The target is a YlxR family protein.

Target sequence: MGNYPASGARAESKTPWGKEPGDGAGDASRDRPERKGPVRTCVACREEAGRAELIRFVRRPDGSVVVDASGRQPGRGAYLHAAPACLELARKRRALDRALGAPVPPEVWSQIER

Starting minibinder: PPKKYRYIFRGRVYSREEILALLPKMSPAMARFAREVIRYADEGRLDKYTAPKGFALVRLKDGVIYLNELQ

Here is the predicted structure of the unmutated complex.
Amino acid sequence: MGNYPASGARAESKTPWGKEPGDGAGDASRDRPERKGPVRTCVACREEAGRAELIRFVRRPDGSVVVDASGRQPGRGAYLHAAPACLELARKRRALDRALGAPVPPEVWSQIER
Amino acid sequence: PPKKYRYIFRGRVYSREEILALLPKMSPAMARFAREVIRYADEGRLDKYTAPKGFALVRLKDGVIYLNELQ
Repeated sequence: MGNYPASGARAESKTPWGKEPGDGAGDASRDRPERKGPVRTCVACREEAGRAELIRFVRRPDGSVVVDASGRQPGRGAYLHAAPACLELARKRRALDRALGAPVPPEVWSQIER
Repeated sequence: PPKKYRYIFRGRVYSREEILALLPKMSPAMARFAREVIRYADEGRLDKYTAPKGFALVRLKDGVIYLNELQ
């Protein structure tokens, strides 16, 4: 999915081929899923990471923006390392607002303590 | 503060007891970090915790705690 490739690539996104891993849930069930889980780009540092390392923010179909801790809410997602440096940078530069195409209201940021 | 936390480690959600059971399978540094976070959580002092270099703690008000090892 939208990421790749191997480290350091430019991302673009779309791979040339590739079957992209699905946008899977974070739950690896009884057997290891054939897909290893999606890779996403942190909007702050612009590095690719497994989605498991990232906080998902979602713009839901009704237009609202929320933190999606479960990873399962429907809507367009944007991803950010769960680390203070990336959180601060994204807030300062409004990186999530650009990625989601909508303002991120202060209430969303207030869900993150510190 | 919430009475019980959910811990996210490597993309999966765990209870406090599940994280404690995983400690022997973590690297020593990760295990120390996770154990310290749980200790501070048990004492109601997470607002006073500072993660050591190489690790990050992010908390949500609804009681989700992300335990991340930084690359």

All structures and binding outcomes here are computed predictions, not measurements.

Round 1 combines I8K, R12L and R59N, and the variant's predicted affinity for the target decreases. In the starting binder, Arg59 on strand 3 makes a salt bridge and a backbone hydrogen bond with target Glu113. Binder Ile8 on strand 1 only grazes target Ala69, and Arg12 on strand 2 has no lasting partner. The variant cannot be placed reliably. Losing the charge at 59 is a plausible cost, though the changes are not separated. The start remains the running best.

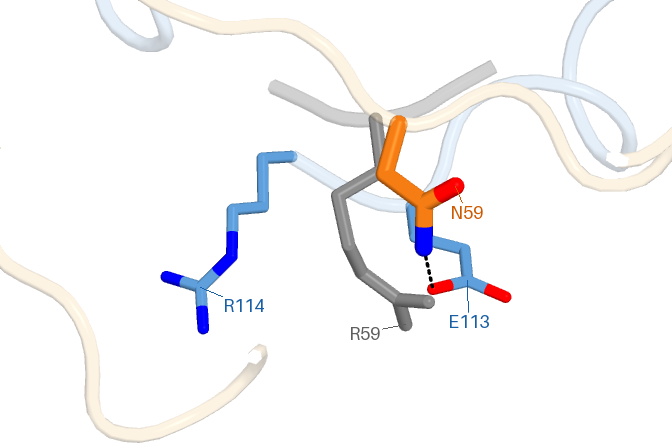
R59N near target Glu113 and Arg114, with the old side chain in gray, the new one in orange and target residues in blue. Here and below, any dashes link polar atoms that lie close in one sampled model; some don't hold up in repeat predictions, and the text doesn't count them.

Round 2 pairs A56Y with Y66W, and the variant shows poorer predicted binding. The binder's loop residue Ala56 rests against target Ala83, while its Tyr66 on strand 4 lies against target Ile55 and Ala82. Both replacements are larger and may crowd this patch, but no dependable pose emerges to confirm that.

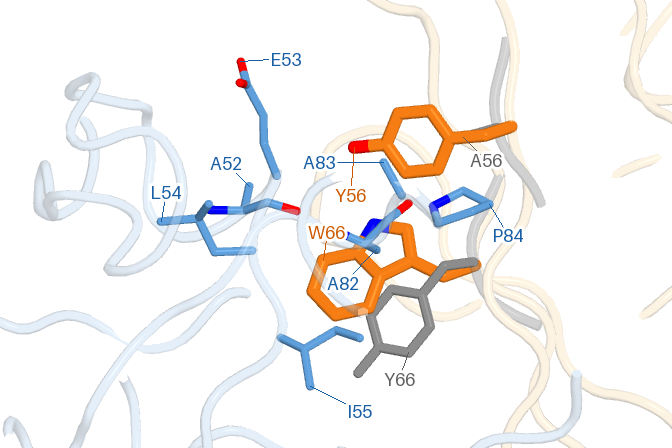
A56Y and Y66W laid onto the earlier pose, near target Ile55, Ala82 and Ala83.

Round 3 tries L60N alone, and its modelled interface is likely worse than that of the running best. Binder Leu60 on strand 3 nestles against target Val67 and Ile112. The variant's placement is uncertain, but asparagine is shorter and polar, and those greasy side chains offer its amide no hydrogen bonds. Lost hydrophobic packing is the likely explanation.

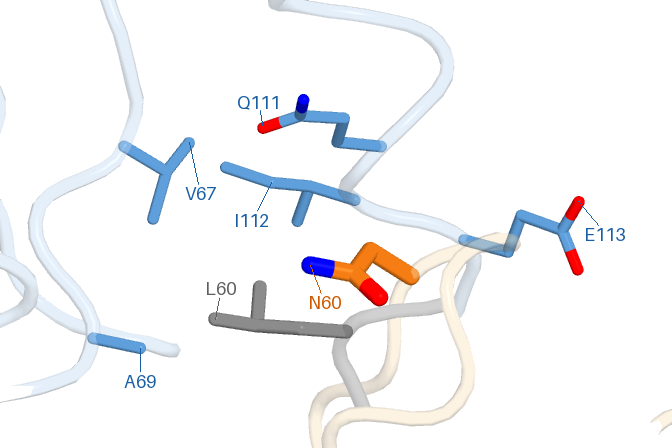
L60N with target Val67, Ala69 and Ile112.

Round 4 brings R12F, V58Y and Y66M, which the model says likely diminish binding. Binder Val58 on strand 3 fits against target Ala82 and Leu87, sharing Ala82 with binder Tyr66. Tyrosine may be too big at 58, and methionine gives up the flat ring at 66. Binder Arg12 has no stable contact to lose. With no trustworthy pose, the blame cannot be divided.

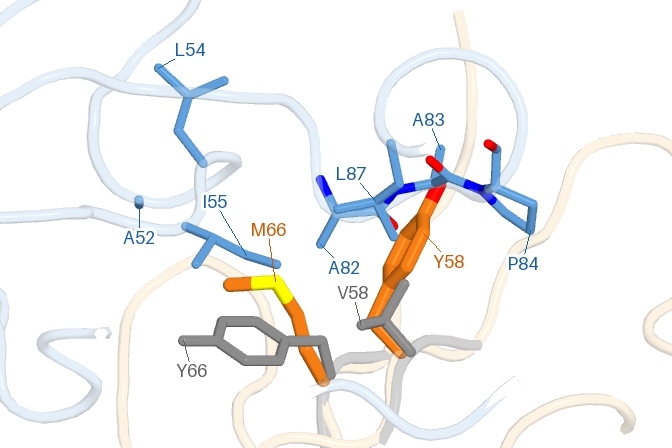
V58Y and Y66M laid onto the earlier pose, near target Ile55, Ala82 and Leu87.

In round 5, with A56T, L60D and K61P, computed affinity drops. The binder's loop residue Lys61 hydrogen bonds to the backbones of target Ser110 and Gln111. Proline lacks a backbone NH and restricts the chain, so it could disrupt that arrangement. Meanwhile, aspartate puts a charge at hydrophobic position 60, and threonine adds bulk beside target Ala83. Any of these might explain why the variant finds no clear pose.

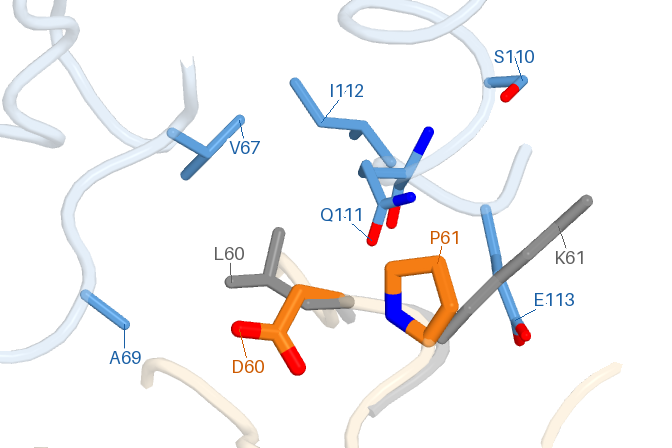
L60D and K61P laid onto the earlier pose, near target Val67, Ser110, Gln111 and Ile112.

Round 6 combines L60G and N68I, and the variant shows weaker modelled binding. Glycine removes the side chain that meets target Val67 and Ile112, and it may loosen the strand too. The binder's loop residue Asn68 hydrogen bonds to the backbone of target Ala82, which an isoleucine side chain cannot do. Both losses are inferred, since the new complex is poorly defined.

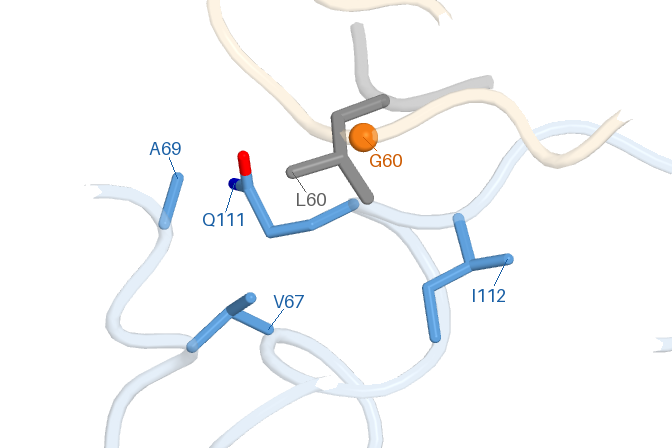
L60G laid onto the earlier pose, near target Val67 and Ile112.

Round 7 tests I8L, and the predicted interface is likely worse than the running best's. Binder Ile8 only brushes target Ala69, yet the leucine variant has no reliable placement. The contacts don't explain this. One possibility is that strand 1 prefers a residue with a stronger tendency to form sheets than leucine has.

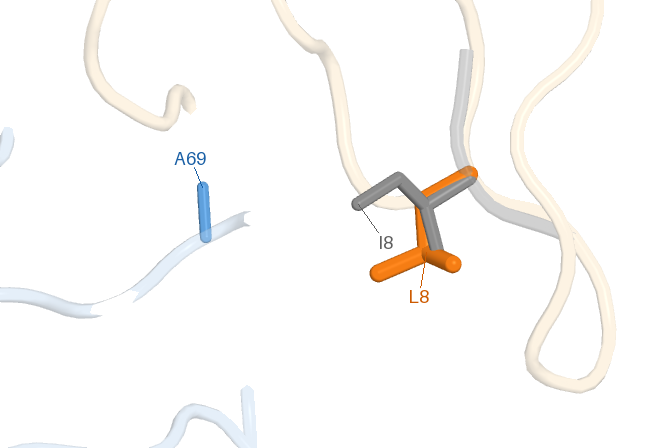
I8L laid onto the earlier pose, beside target Ala69.

Round 8 takes L60D by itself, and according to the model it likely weakens binding. No convincing pose results. Burying a carboxylate against target Val67 and Ile112 would strip away its water with no opposite charge to compensate, which fits the idea that binder position 60 needs a hydrophobic side chain.

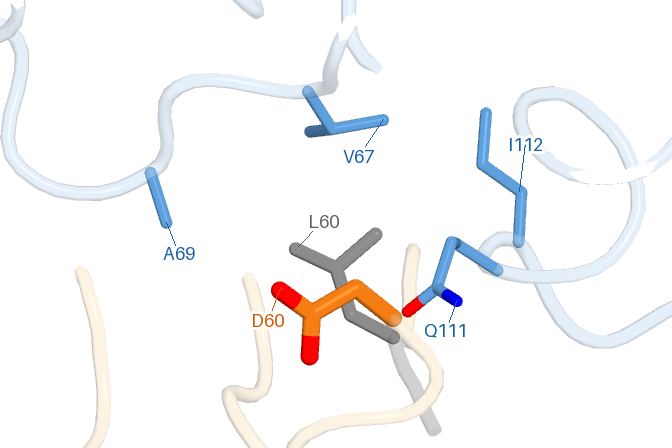
L60D laid onto the earlier pose, near target Val67, Ala69 and Ile112.

Round 9 makes R12V, R59I and L60K, and expected affinity falls. Isoleucine at binder position 59 cannot keep the salt bridge to target Glu113, and lysine brings a charged tip to the patch that Leu60 covers. Position 12 gives up no regular contact. The variant's pose is unresolved, so these are suspects only. The starting design is still the running best.

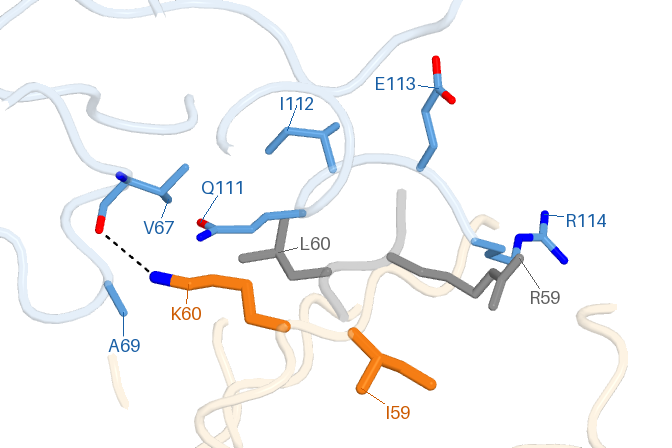
L60K and R59I with target Val67, Ile112 and Glu113.

Round 10 tries Y49F, and the variant shows better predicted binding. Tyr49, in a binder loop, just skims target Arg114. Phenylalanine keeps the ring, drops the hydroxyl and has no consistent target contact. The binder shifts, and its Ala56 loses contact with target Ala83. Nothing in these contacts accounts for the gain, so the effect may be indirect. Y49F is carried forward in the new running best.

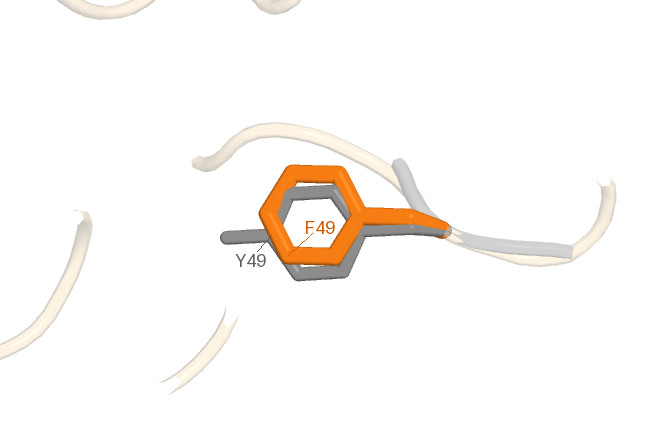
Y49F with the old binder laid onto the new pose and no target residue close enough to draw.

Round 11 adds R12Y, R59M and D62L, giving a computed interface that is likely worse than that of the running best. In a shifted pose, binder Tyr12 lies against target Gly18, Lys19, Arg32 and Pro33 and hydrogen bonds to the Glu34 backbone, whereas the arginine only grazed target Lys36. Binder Leu62 also meets target Ala69 more fully than the aspartate did. Binder Met59 keeps the backbone bond and packing with target Glu113 but loses the salt bridge. That loss may outweigh the added contacts, although it is not isolated. None of these changes is kept.

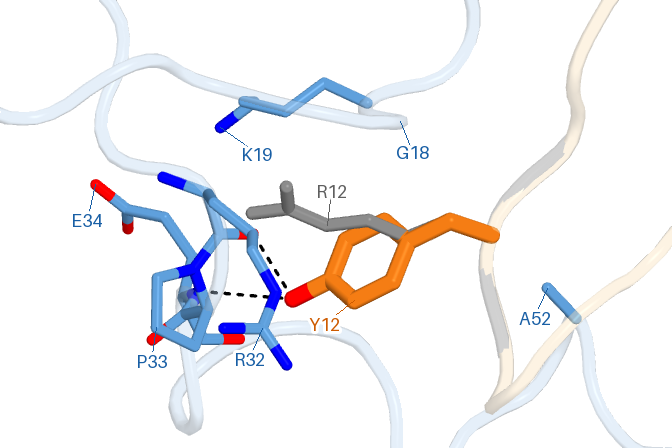
R12Y with the old binder laid onto the new pose, near target Gly18, Lys19, Arg32, Pro33 and Glu34.

Round 12 tests T50E, which the model suggests likely diminishes binding. Neither threonine nor glutamate at this binder loop position holds a contact with the target. The pose moves, but the contacts offer no explanation, and the Y49F design stays the running best.

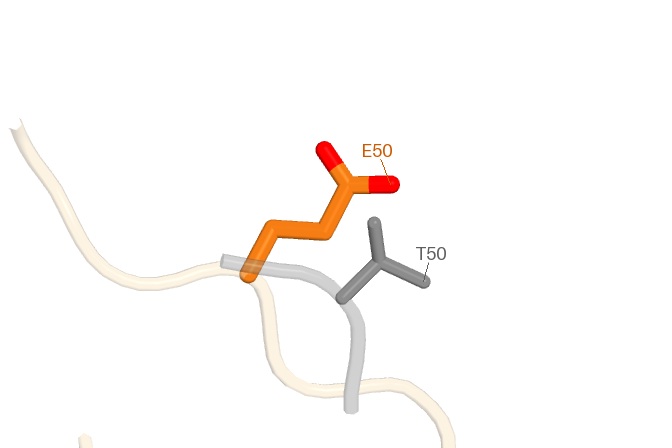
T50E, with no target residue near enough to be drawn.

Round 13 pairs T50E with E69P, and predicted affinity increases. Binder Glu50 still has no regular partner. The binder's loop residue Glu69 only brushed target Pro16, whereas Pro69 sits against target Asp31. As the pose shifts, binder Arg10 gains packing with target Asp31 and Arg32 and a hydrogen bond to the Arg32 backbone, while binder Asn68 loses its bond to target Ala82.

Since T50E alone fares worse, the comparison points to E69P, at least alongside Glu50. Proline may stiffen the loop, and it removes a negative charge that could oppose an approach to Asp31. Both changes join the running best.

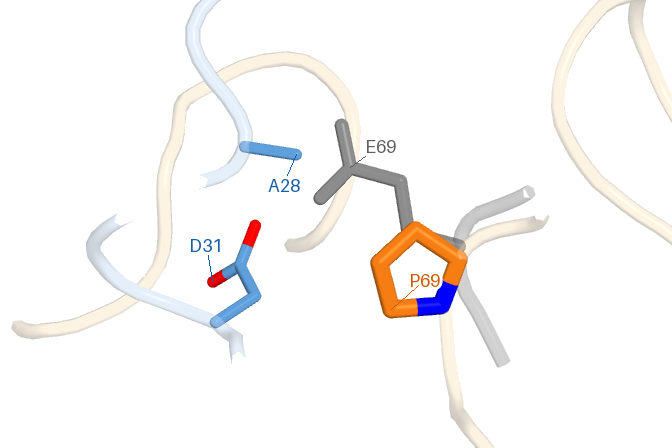
E69P with the old binder laid onto the new pose, near target Ala28 and Asp31.

Round 14 combines R10Q, R45D and L60D, and the variant shows far poorer predicted binding. In the running best, the binder's loop residue Arg10 forms a salt bridge with target Glu34, and its Leu60 touches target Ile55, Val67, Ala69 and Ile112. Binder Arg45, also in a loop, has no settled contact. The variant cannot be positioned with confidence. L60D is already unfavorable alone in round 8, and losing the charge at 10 may add to the cost.

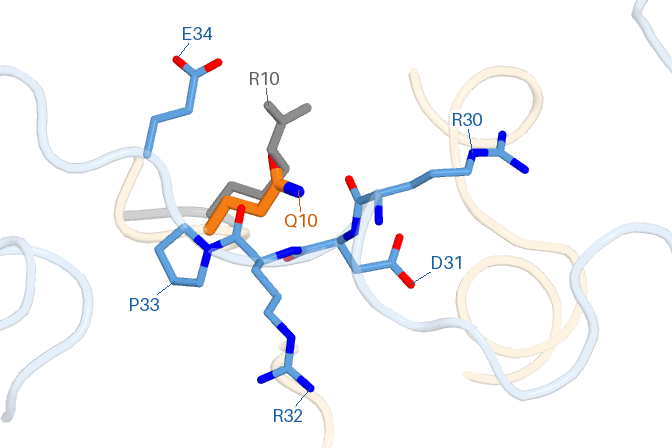
R10Q laid onto the earlier pose, near target Asp31, Arg32, Pro33 and Glu34.

Round 15 tries K61Q, and its modelled interface is likely on a par with the running best's. Binder Gln61 keeps the backbone bond to target Gln111 and the packing against Gln111 and Glu113. It adds hydrogen bonds to target Glu113 and the Ser110 backbone, while binder Pro69 loses touch with target Asp31. A long polar side chain seems sufficient here even without a charge. The running best keeps Lys61.

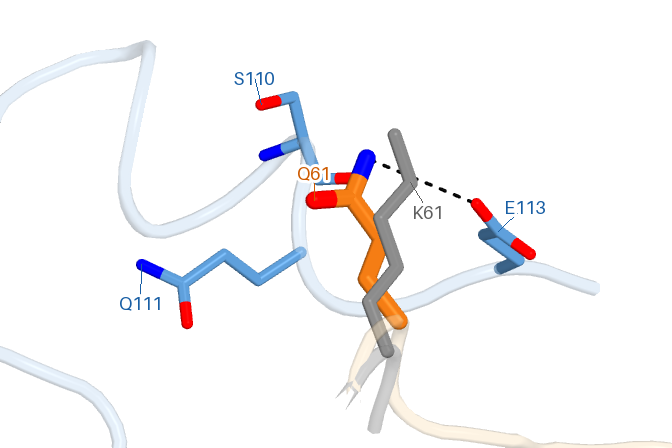
K61Q with target Ser110, Gln111 and Glu113.

Round 16 brings R10V, G11Y and R59Y, and going by the model they likely diminish binding by a large margin. Replacing the two binder arginines removes the charges that pair with target Glu34 and Glu113. The binder's loop residue Gly11 sits at the edge of target Pro33, Ala52 and Glu53, where tyrosine could crowd the surface or strain the loop. There is no credible pose to distinguish these causes, and the changes are dropped.

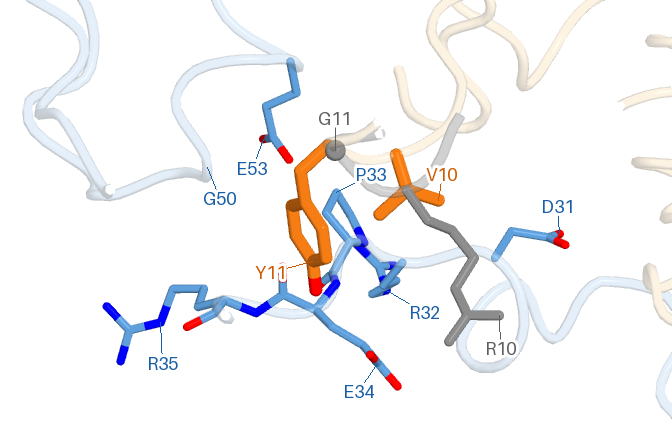
R10V and G11Y laid onto the earlier pose, near target Asp31, Pro33, Glu34 and Glu53.

Round 17 makes I8Y, P24V and Q71H, and computed affinity rises. Binder Ile8 lay against target Glu53; Tyr8 instead rests on target Ala52 and hydrogen bonds to its backbone. At the binder's tail, Gln71 only skimmed target Arg32, whereas His71 settles against target Cys45 and His81. On binder helix 1, Val24 loses proline's faint contact with target Arg30.

The pose shifts, bringing binder Val13 onto target Ala69 and binder Lys61 onto target Ser110. Binder Arg10 gives up its contacts with target Arg32 and its salt bridge to Glu34. The two new rings plausibly supply useful packing, but no single change can take the credit. All three are kept.

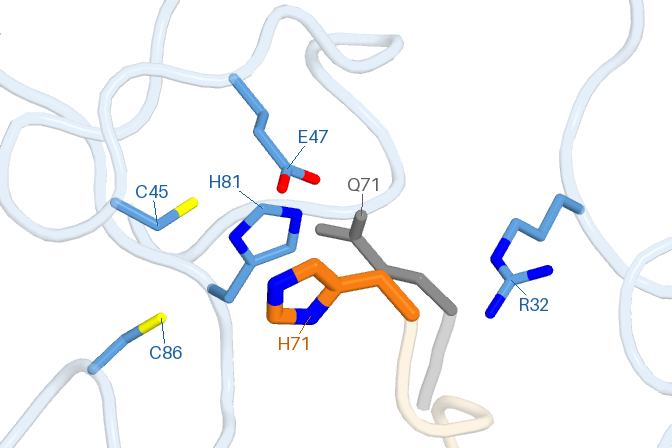
Q71H with the old binder laid onto the new pose, near target Arg32, Cys45 and His81.

The best design overall is the round 17 variant, which carries I8Y, P24V, Y49F, T50E, E69P and Q71H. It is predicted to bind far better than the start, and its interface is modelled with confidence.

Final sequence: PPKKYRYYFRGRVYSREEILALLVKMSPAMARFAREVIRYADEGRLDKFEAPKGFALVRLKDGVIYLNPLH

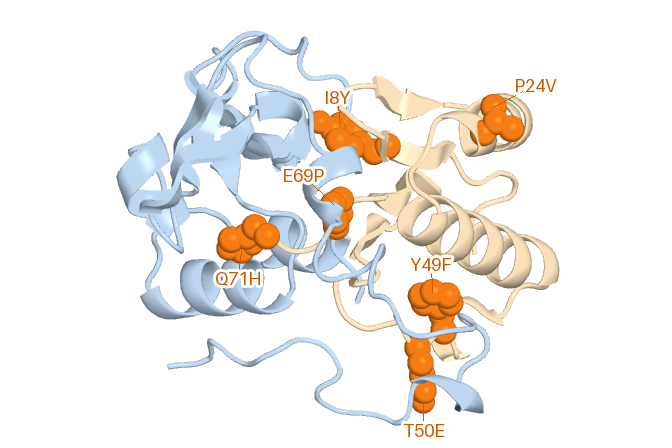
The whole final complex, with the target in pale blue, the binder in pale orange and side chains that differ from the start as orange spheres.

For this target, the predictions favor a hydrophobic center on binder strands 3 and 4. Binder Leu60 meets target Val67 and Ile112, binder Val58 meets target Ala82 and Leu87, and binder Tyr66 meets target Ile55 and Ala82. Leu60 has the strongest support, because polar and acidic replacements each fare worse on their own. Beside it, the predictions favor Arg59, which pairs with target Glu113 through both backbone and charge, and lysine or glutamine at 61, with its backbone bonded to target Gln111. The evidence for positions 58, 59 and 66 comes only from combined changes.

Around that center, the predictions favor binder Phe49 and Pro69, though neither holds a steady target contact in the final complex. They also favor the set of changes that puts Tyr8 against target Ala52 and His71 against target Cys45 and His81. They argue against a polar, charged or missing side chain at 60, against leucine at 8 in the starting design and against Glu50 without Pro69. More tentatively, they disfavor extra bulk at 56 and 58, losing the positive charge at 59, and proline at 61.